Researcher: The target is thioredoxin from Mycoplasmopsis: MFQEINTDEFKQNVLPNNKGKFILVFHALWCPPCRQFKNPLTELAEKDGVQVYRINVDENPSLAAEYRVSSIPAWFIYNNGEVAYNGGGYLPYEEIKKVFDSVK

The starting design is a nanobody: QVQLVESGGGLVQAGGSLRLSCAASGRTDSLGSVGWFRQAQGKEREFVATIGWIVDRTYYTNSVKGRFTISRDDATNTVYLQMNSLKPEDTAIYYCAASRSYFPDEDIRESNFDYWGQGTQVTVSS

Structure prediction before any mutation:
């Protein structure tokens, strides 16, 4: 499932209740590579059943600062309530899937 | 953590080739980007090339494009820098470096790398 969420939804609902593996992505509407990244992320959610959460940095500046996001898109793969892998930039579906599957 | 050991440096004539190796050991399963920096005598250390540890993406500084090729061997946790058509200006100490994060080329900076090797000298004679 692919969901746009805010800080409260992430901290109060997602993080406490999702003990599995998911991806958190920071983006903005003005960010061309972020717009391109939506297609691979949608594919990951639809084809592989991955939980994908996206946070708009303009509407959630405190959360972006907490994660020290300096450029977007920025992505964080959680496993068991902790960040297990992170990176930045656009990746095509095959590459982001390879990264996601590498986290155990 | 992570230990990086470079090898393959040496003296070579201009136009020649060398292959550098960087063997990674320790907790290597979570590395993001691995690459090479170099430092010529009296100059600041500069970016040369990177490869994603998992992501099949490579990046090069402009002065080495077409001459240098970075690659990795997942079975041995080793990253290679194949250096062809070497020039005297390629003379430097070459350092292997690794980060826990994956970076696209616009974010590649020395300060983003957490682990560093001891360096290996490459000298290109004219």
């Amino acid at each position: 499932m692919f969901q746009e969420i805010n800080t409260d939804e992430f901290k109060q609902n997602v993080l406490p209740n999702n003990k599995g593996k998911f991806i958190l992505v920071f983006h903005a509407l003005w960010c061309p590579p972020c717009r391109q990244f939506k297609n691979p992320l949608t594919e990951l959610a639809e084809k592989d059943g991955v939980q994908v959460y996206r946070i708009n940095v303009d509407e959630n500046p405190s959360l972006a600062a907490e994660y020290r996001v300096s450029s977007i898109p920025a992505w964080f793969i959680y496993n068991n309530g902790e960040v297990a892998y992170n990176g930045g930039g656009y990746l095509p579906y095959e590459e982001i899937k390879k990264v996601f599957d590498s986290v155990k | 953590q992570v230990q990086l050991v470079e090898s393959g440096g040496g003296l070579v004539q201009a136009g020649g080739s060398l292959r550098l190796s960087c063997a990674a050991s320790g907790r290597t399963d979570s590395l993001g980007s691995v690459g090479w920096f170099r430092q010529a005598q009296g100059k600041e250390r500069e970016f040369v090339a990177t490869i994603g540890w998992i992501v099949d993406r490579t990046y090069y500084t402009n002065s080495v494009k077409g001459r240098f090729t970075i690659s990795r061997d997942d079975a041995t946790n080793t990253v290679y820098l194949q250096m062809n058509s070497l020039k005297p200006e390629d003379t430097a100490i070459y350092y292997c470096a690794a980060s826990r994060s994956y970076f696209p080329d616009e974010d590649i900076r020395e300060s983003n790398f957490d682990y560093w090797g001891q360096g290996t000298q490459v000298t290109v004679s004219s």

How does it sit on the target?

Modeller: The structures and binding effects here are all predicted, not measured. Numbering runs sequentially along each chain, with no antibody scheme.

The binder's CDR3 lies along a target strand. Binder Y102 makes backbone-to-backbone hydrogen bonds with target N86 and G88, and rests against W75 and L91. Binder S101 hydrogen-bonds to target N86, P104 lies against target G88, and D107 hydrogen-bonds to target S71. In CDR1, binder L31 has a backbone hydrogen bond with target Y85.

In CDR2, binder I54 nestles among target Y85 and the helix residues K98, V99 and S102, with a backbone hydrogen bond to K98. Binder V55 leans on target L91. Binder D56 has a backbone hydrogen bond with target E95, although both are negative, and the framework's R72 is near the target's similarly positive K98.

Researcher: What is your verdict on the binder edit Y102K: a help, a hindrance, or neither?

Modeller: A large predicted hindrance relative to the start. The mutant cannot be placed reliably on the target. Lysine probably makes a poor substitute for a ring lying against the target's nonpolar W75 and L91.

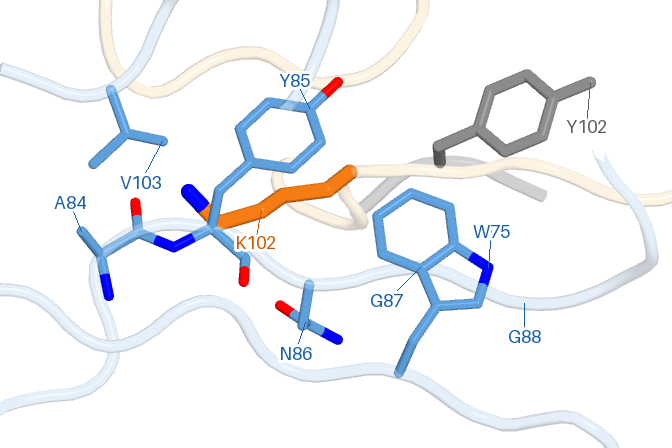
Y102K overlaid on the earlier pose near target W75, N86 and G88, with the old side chain gray, the new one orange and target residues blue. The close-ups each come from a single predicted structure, whose polar contacts are dashed; a bond that most other predictions lack is treated as absent in the text.

Researcher: If we introduce I54S, should we expect the binder to improve?

Modeller: No, expect a steep decline. No dependable complex emerges. Isoleucine fills the space between target Y85, K98, V99 and S102, and small, polar serine would presumably leave much of it empty.

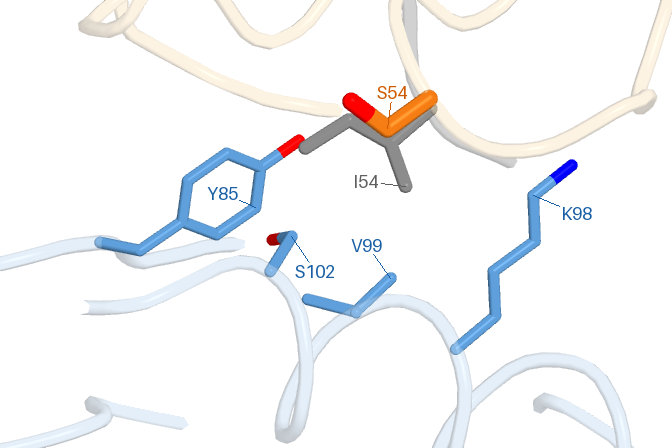
I54S overlaid on the earlier pose, with target Y85, K98, V99 and S102.

Researcher: Should the V55F mutant bind worse than the best design so far?

Modeller: Yes, far worse in the prediction, with its position on the target unresolved. Valine meets target L91 with a compact side chain. Phenylalanine is also hydrophobic, but may be too bulky here.

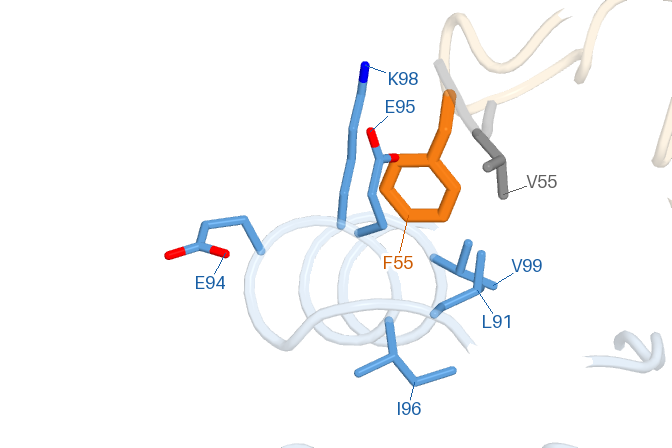
V55F overlaid on the earlier pose, with target L91, E95, K98 and V99.

Researcher: What happens to binding when the binder carries V55T?

Modeller: It probably deteriorates sharply, and no convincing pose remains. Threonine has nearly valine's shape, with a hydroxyl replacing a methyl. That suggests the contact with target L91 needs nonpolar character as well as the right size.

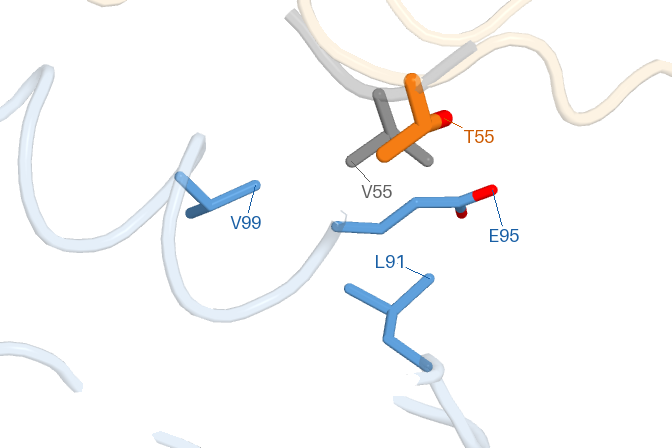
V55T with target L91, E95 and V99.

Researcher: What is the predicted consequence of S30Y?

Modeller: Decline. In CDR1, serine only brushes target Y85, and the larger tyrosine merely grazes A84, Y85 and K104. Meanwhile, binder D56 loses its backbone hydrogen bond to target E95. The ring may shift the binder without earning a firm contact in return.

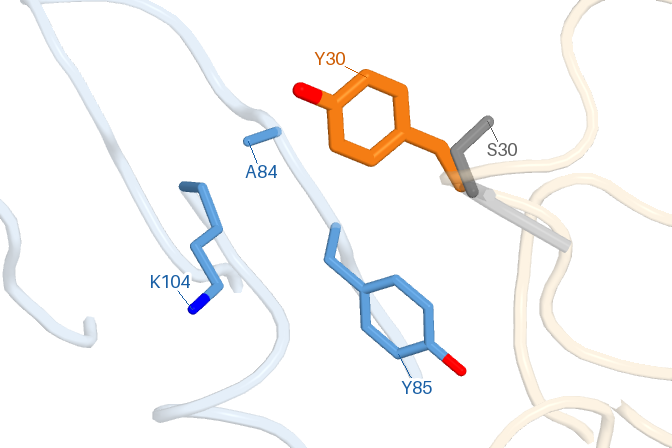
S30Y with target A84, Y85 and K104.

Researcher: What does L31I do to binding?

Modeller: It greatly weakens predicted binding, leaving the pose uncertain. Residue 31 bonds to target Y85 through the backbone, so the contacts don't explain this. Branching closer to the backbone might disturb CDR1's shape.

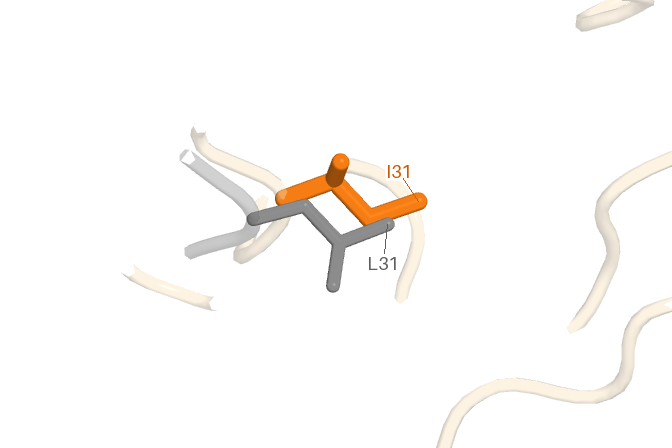
L31I, with no target residue close enough to be drawn.

Researcher: Is R57Y a help, a hindrance, or neither?

Modeller: A major hindrance, as modelled, with no trustworthy placement. This CDR2 arginine only skims target L91 and P92, and such light contact doesn't account for so large a loss.

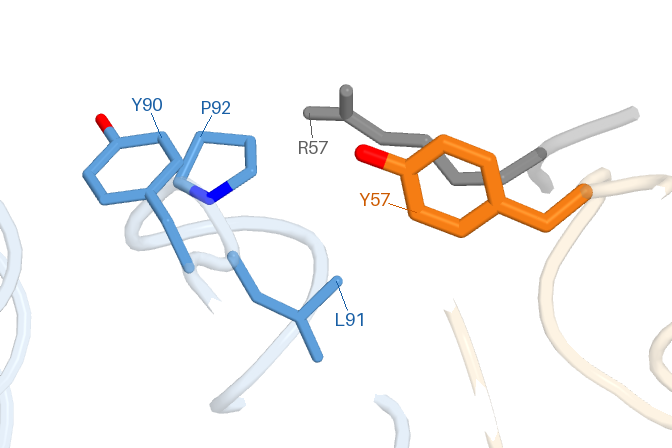
R57Y with target Y90, L91 and P92.

Researcher: Should we expect an improvement from Y102T?

Modeller: No, expect a large decline and no settled pose. Threonine could in principle keep the backbone bonds to target N86 and G88, but is probably too short to cover W75 and L91.

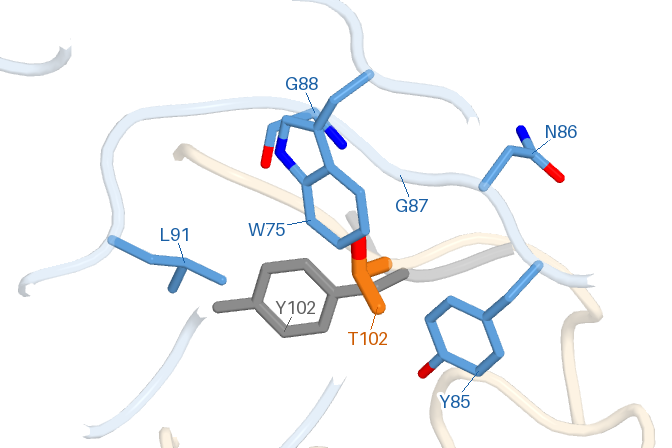
Y102T overlaid on the earlier pose, with target W75, N86, G88 and L91.

Researcher: Should R57G bind worse than the best design so far?

Modeller: Yes, it is predicted to be much worse, and its binding mode is unclear. Glycine removes the side chain beside target L91 and P92 and may loosen CDR2, though the faint original contacts leave the cause open.

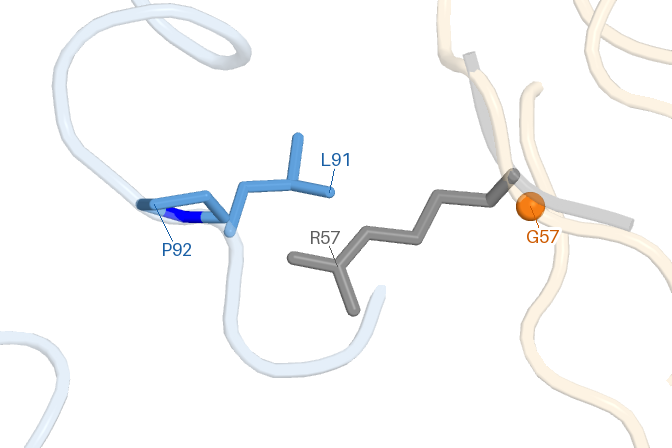
R57G with target L91 and P92.

Researcher: What happens with Y102D?

Modeller: Binding probably falls a long way, and the complex becomes indeterminate. Aspartate would put a short, charged group where the ring meets target W75 and L91, which offer little to compensate for burying a charge.

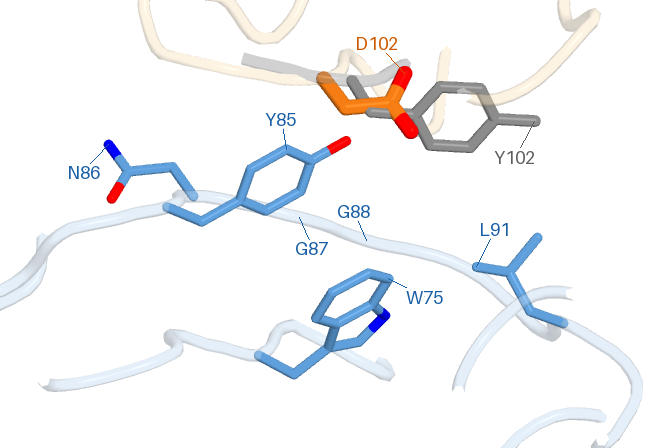
Y102D with target W75, N86, G88 and L91.

Researcher: Can you sum up the prediction for Y102E?

Modeller: Decline, and a severe one, again without a reliable pose. Glutamate reaches farther than aspartate, but still offers target W75 and L91 no ring. Charges of both signs fare badly here.

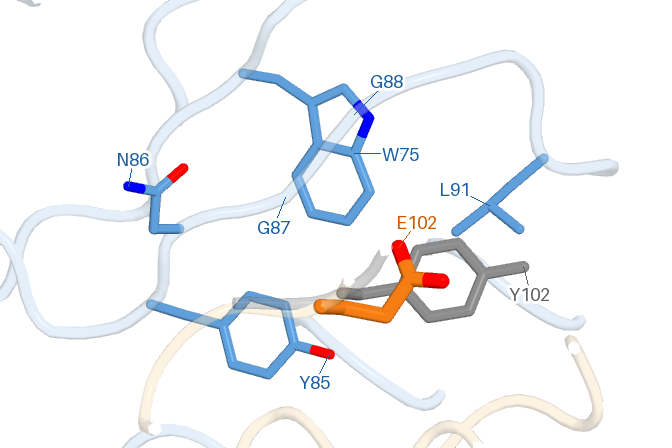
Y102E with target W75, N86, G88 and L91.

Researcher: What do R57I and Y102T do together?

Modeller: They weaken computed binding drastically, and the mutant finds no clear seat. Both the light touch on target L91 and P92 and the ring against W75 are altered. Y102T alone already does comparable damage, so this says little about R57I.

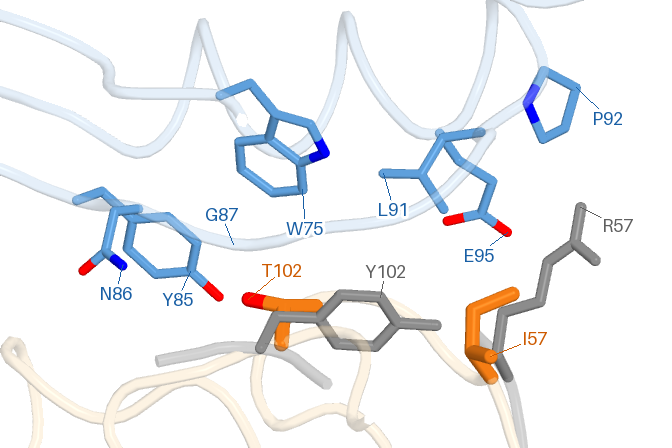
R57I and Y102T overlaid on the earlier pose, with target W75, N86, L91 and P92.

Researcher: What is your verdict on S30M with V55M?

Modeller: A big predicted hindrance, with the pose in doubt. Methionines replace the serine near target Y85 and the valine against L91. The other results at 55 make that edit a suspect, but neither is isolated.

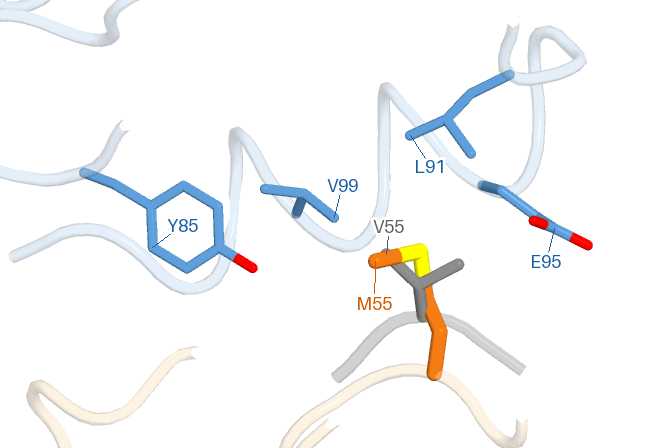
V55M with target Y85, L91, E95 and V99.

Researcher: If we introduce G32F and R100N, should the binder improve?

Modeller: No, expect a heavy loss, with no credible arrangement. Binder G32 only just reaches target Y85, and R100 in CDR3 only just reaches N86. A ring might crowd the glycine's site, but the contacts cannot assign blame.

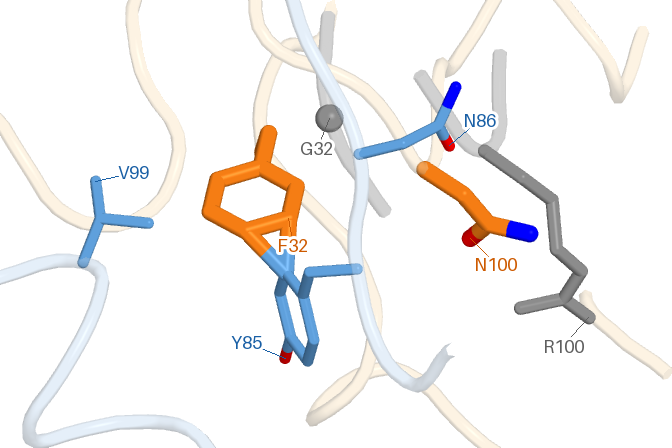
G32F and R100N with target Y85, N86 and V99.

Researcher: Should S30R bind worse than the best design so far, which is still the start?

Modeller: No, it should bind better, by the prediction. Serine's glancing contact with target Y85 gives way to arginine resting against A84. A long, flexible chain may settle on this strand more easily than tyrosine's rigid ring. S30R is carried forward.

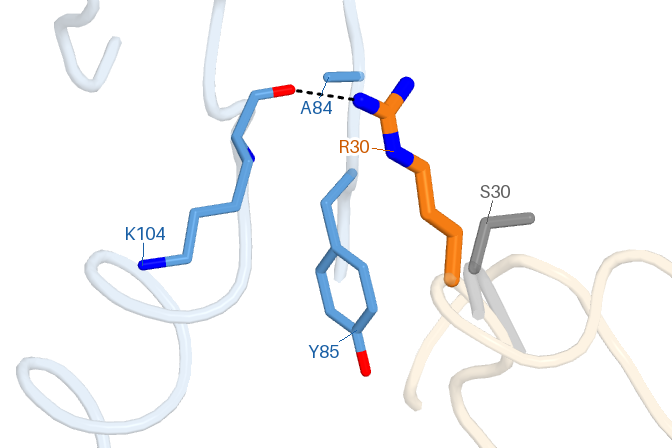
S30R with target A84, Y85 and K104.

Researcher: What happens when that design also carries S101T and F103Y?

Modeller: Binding probably improves, and both edits join the best design so far. Like serine, T101 hydrogen-bonds to target N86 and lies against it. Neither ring at binder 103 keeps a steady hold on the target. These contacts don't explain the gain, and neither edit can take the credit alone.

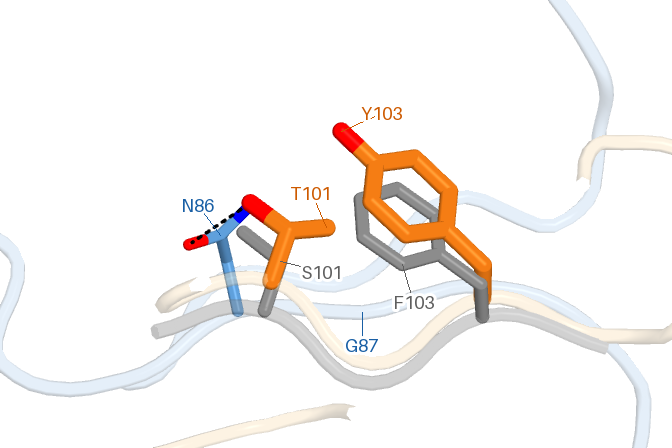
S101T and F103Y with target N86 and G87.

Researcher: A verdict on the predicted effect of Y102G on that design?

Modeller: Decline, a very large one, and the pose becomes unreliable. Here the tyrosine lies against target W75 and keeps its backbone bonds to N86 and G88. Glycine has no side chain to cover W75, and its flexibility may undermine that pairing.

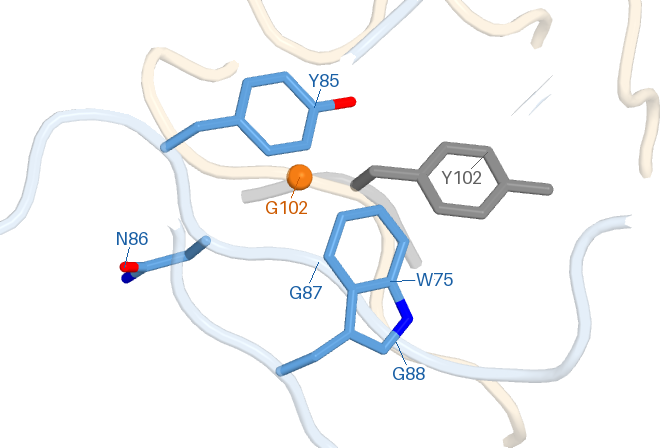
Y102G with target W75, N86 and G88.

Researcher: What do G32Q and I54T do to binding?

Modeller: They weaken it greatly in the prediction, with no firm placement. Glutamine adds bulk beside target Y85, while threonine offers a smaller, more polar surface to Y85, K98 and V99. That echoes I54S, though either edit could be responsible.

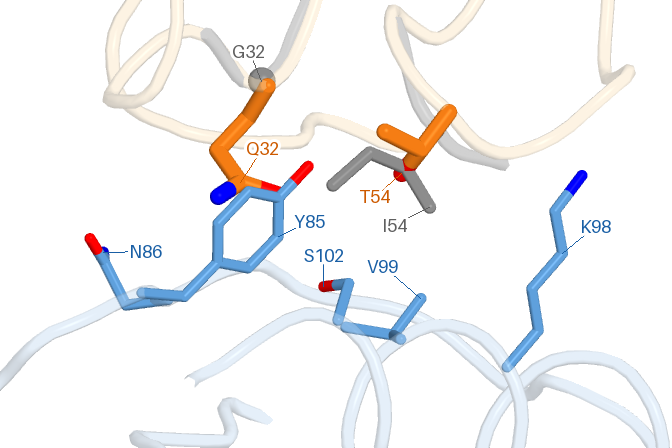
G32Q and I54T overlaid on the earlier pose, with target Y85, K98 and V99.

Researcher: And R57I by itself on the best design so far: help, hindrance, or neither?

Modeller: A large predicted help, and it is kept. In this background R57 forms a salt bridge with target E95. Isoleucine gives that up and only brushes L91 and P92, but binder V55 gains contact with target E95, and Y102 regains target L91.

The benefit may therefore come from neighbours seating better. Compact, branched isoleucine might support CDR2 in a way tyrosine and glycine do not, although those edits belong to the starting background.

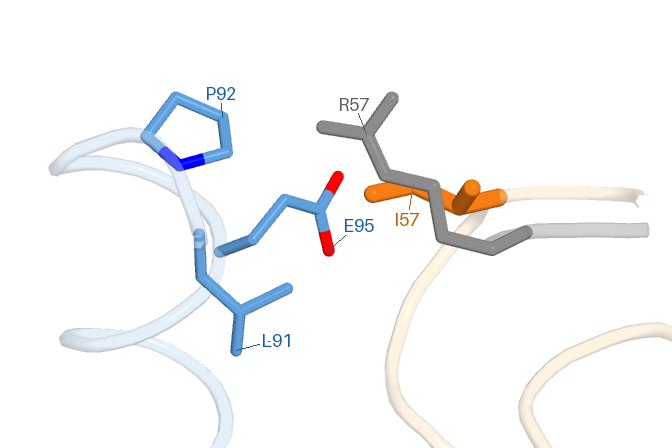
R57I with target L91, P92 and E95.

Researcher: Which design is best overall?

Modeller: The one carrying S30R, R57I, S101T and F103Y. It has a confidently modelled interface and is predicted to bind far better than the start: QVQLVESGGGLVQAGGSLRLSCAASGRTDRLGSVGWFRQAQGKEREFVATIGWIVDITYYTNSVKGRFTISRDDATNTVYLQMNSLKPEDTAIYYCAASRTYYPDEDIRESNFDYWGQGTQVTVSS

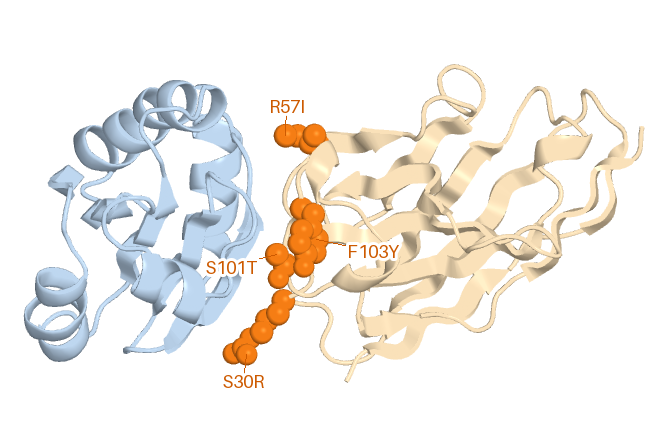
The final complex, with the target pale blue, the binder pale orange and side chains that differ from the start as orange spheres.

Researcher: So what does this target want from a binder?

Modeller: The predictions favor backbone pairing with the target strand at N86 and G88, backed by nonpolar contact around W75, L91 and V99. Binder Y102 links the two, and every replacement tried, whether small or charged, fares far worse. In CDR2, they favor hydrophobic I54 against target Y85, K98 and V99, and compact, nonpolar V55 against L91 and E95.

The favored design also keeps binder L31 and D56 making backbone hydrogen bonds with target Y85 and E95, respectively. A small hydroxyl side chain at binder 101 meets target N86, P104 lies on target G88 and G89, and D107 bonds to target S71.

At the edges, the predictions favor arginine over serine or tyrosine at binder 30, and isoleucine at 57 even at the cost of a salt bridge. They argue against losing the ring at 102, a small polar residue at 54, a hydroxyl or a ring at 55, tyrosine or glycine at 57, and isoleucine at 31. Enlarging G32 looks risky too, though that evidence comes only from paired edits.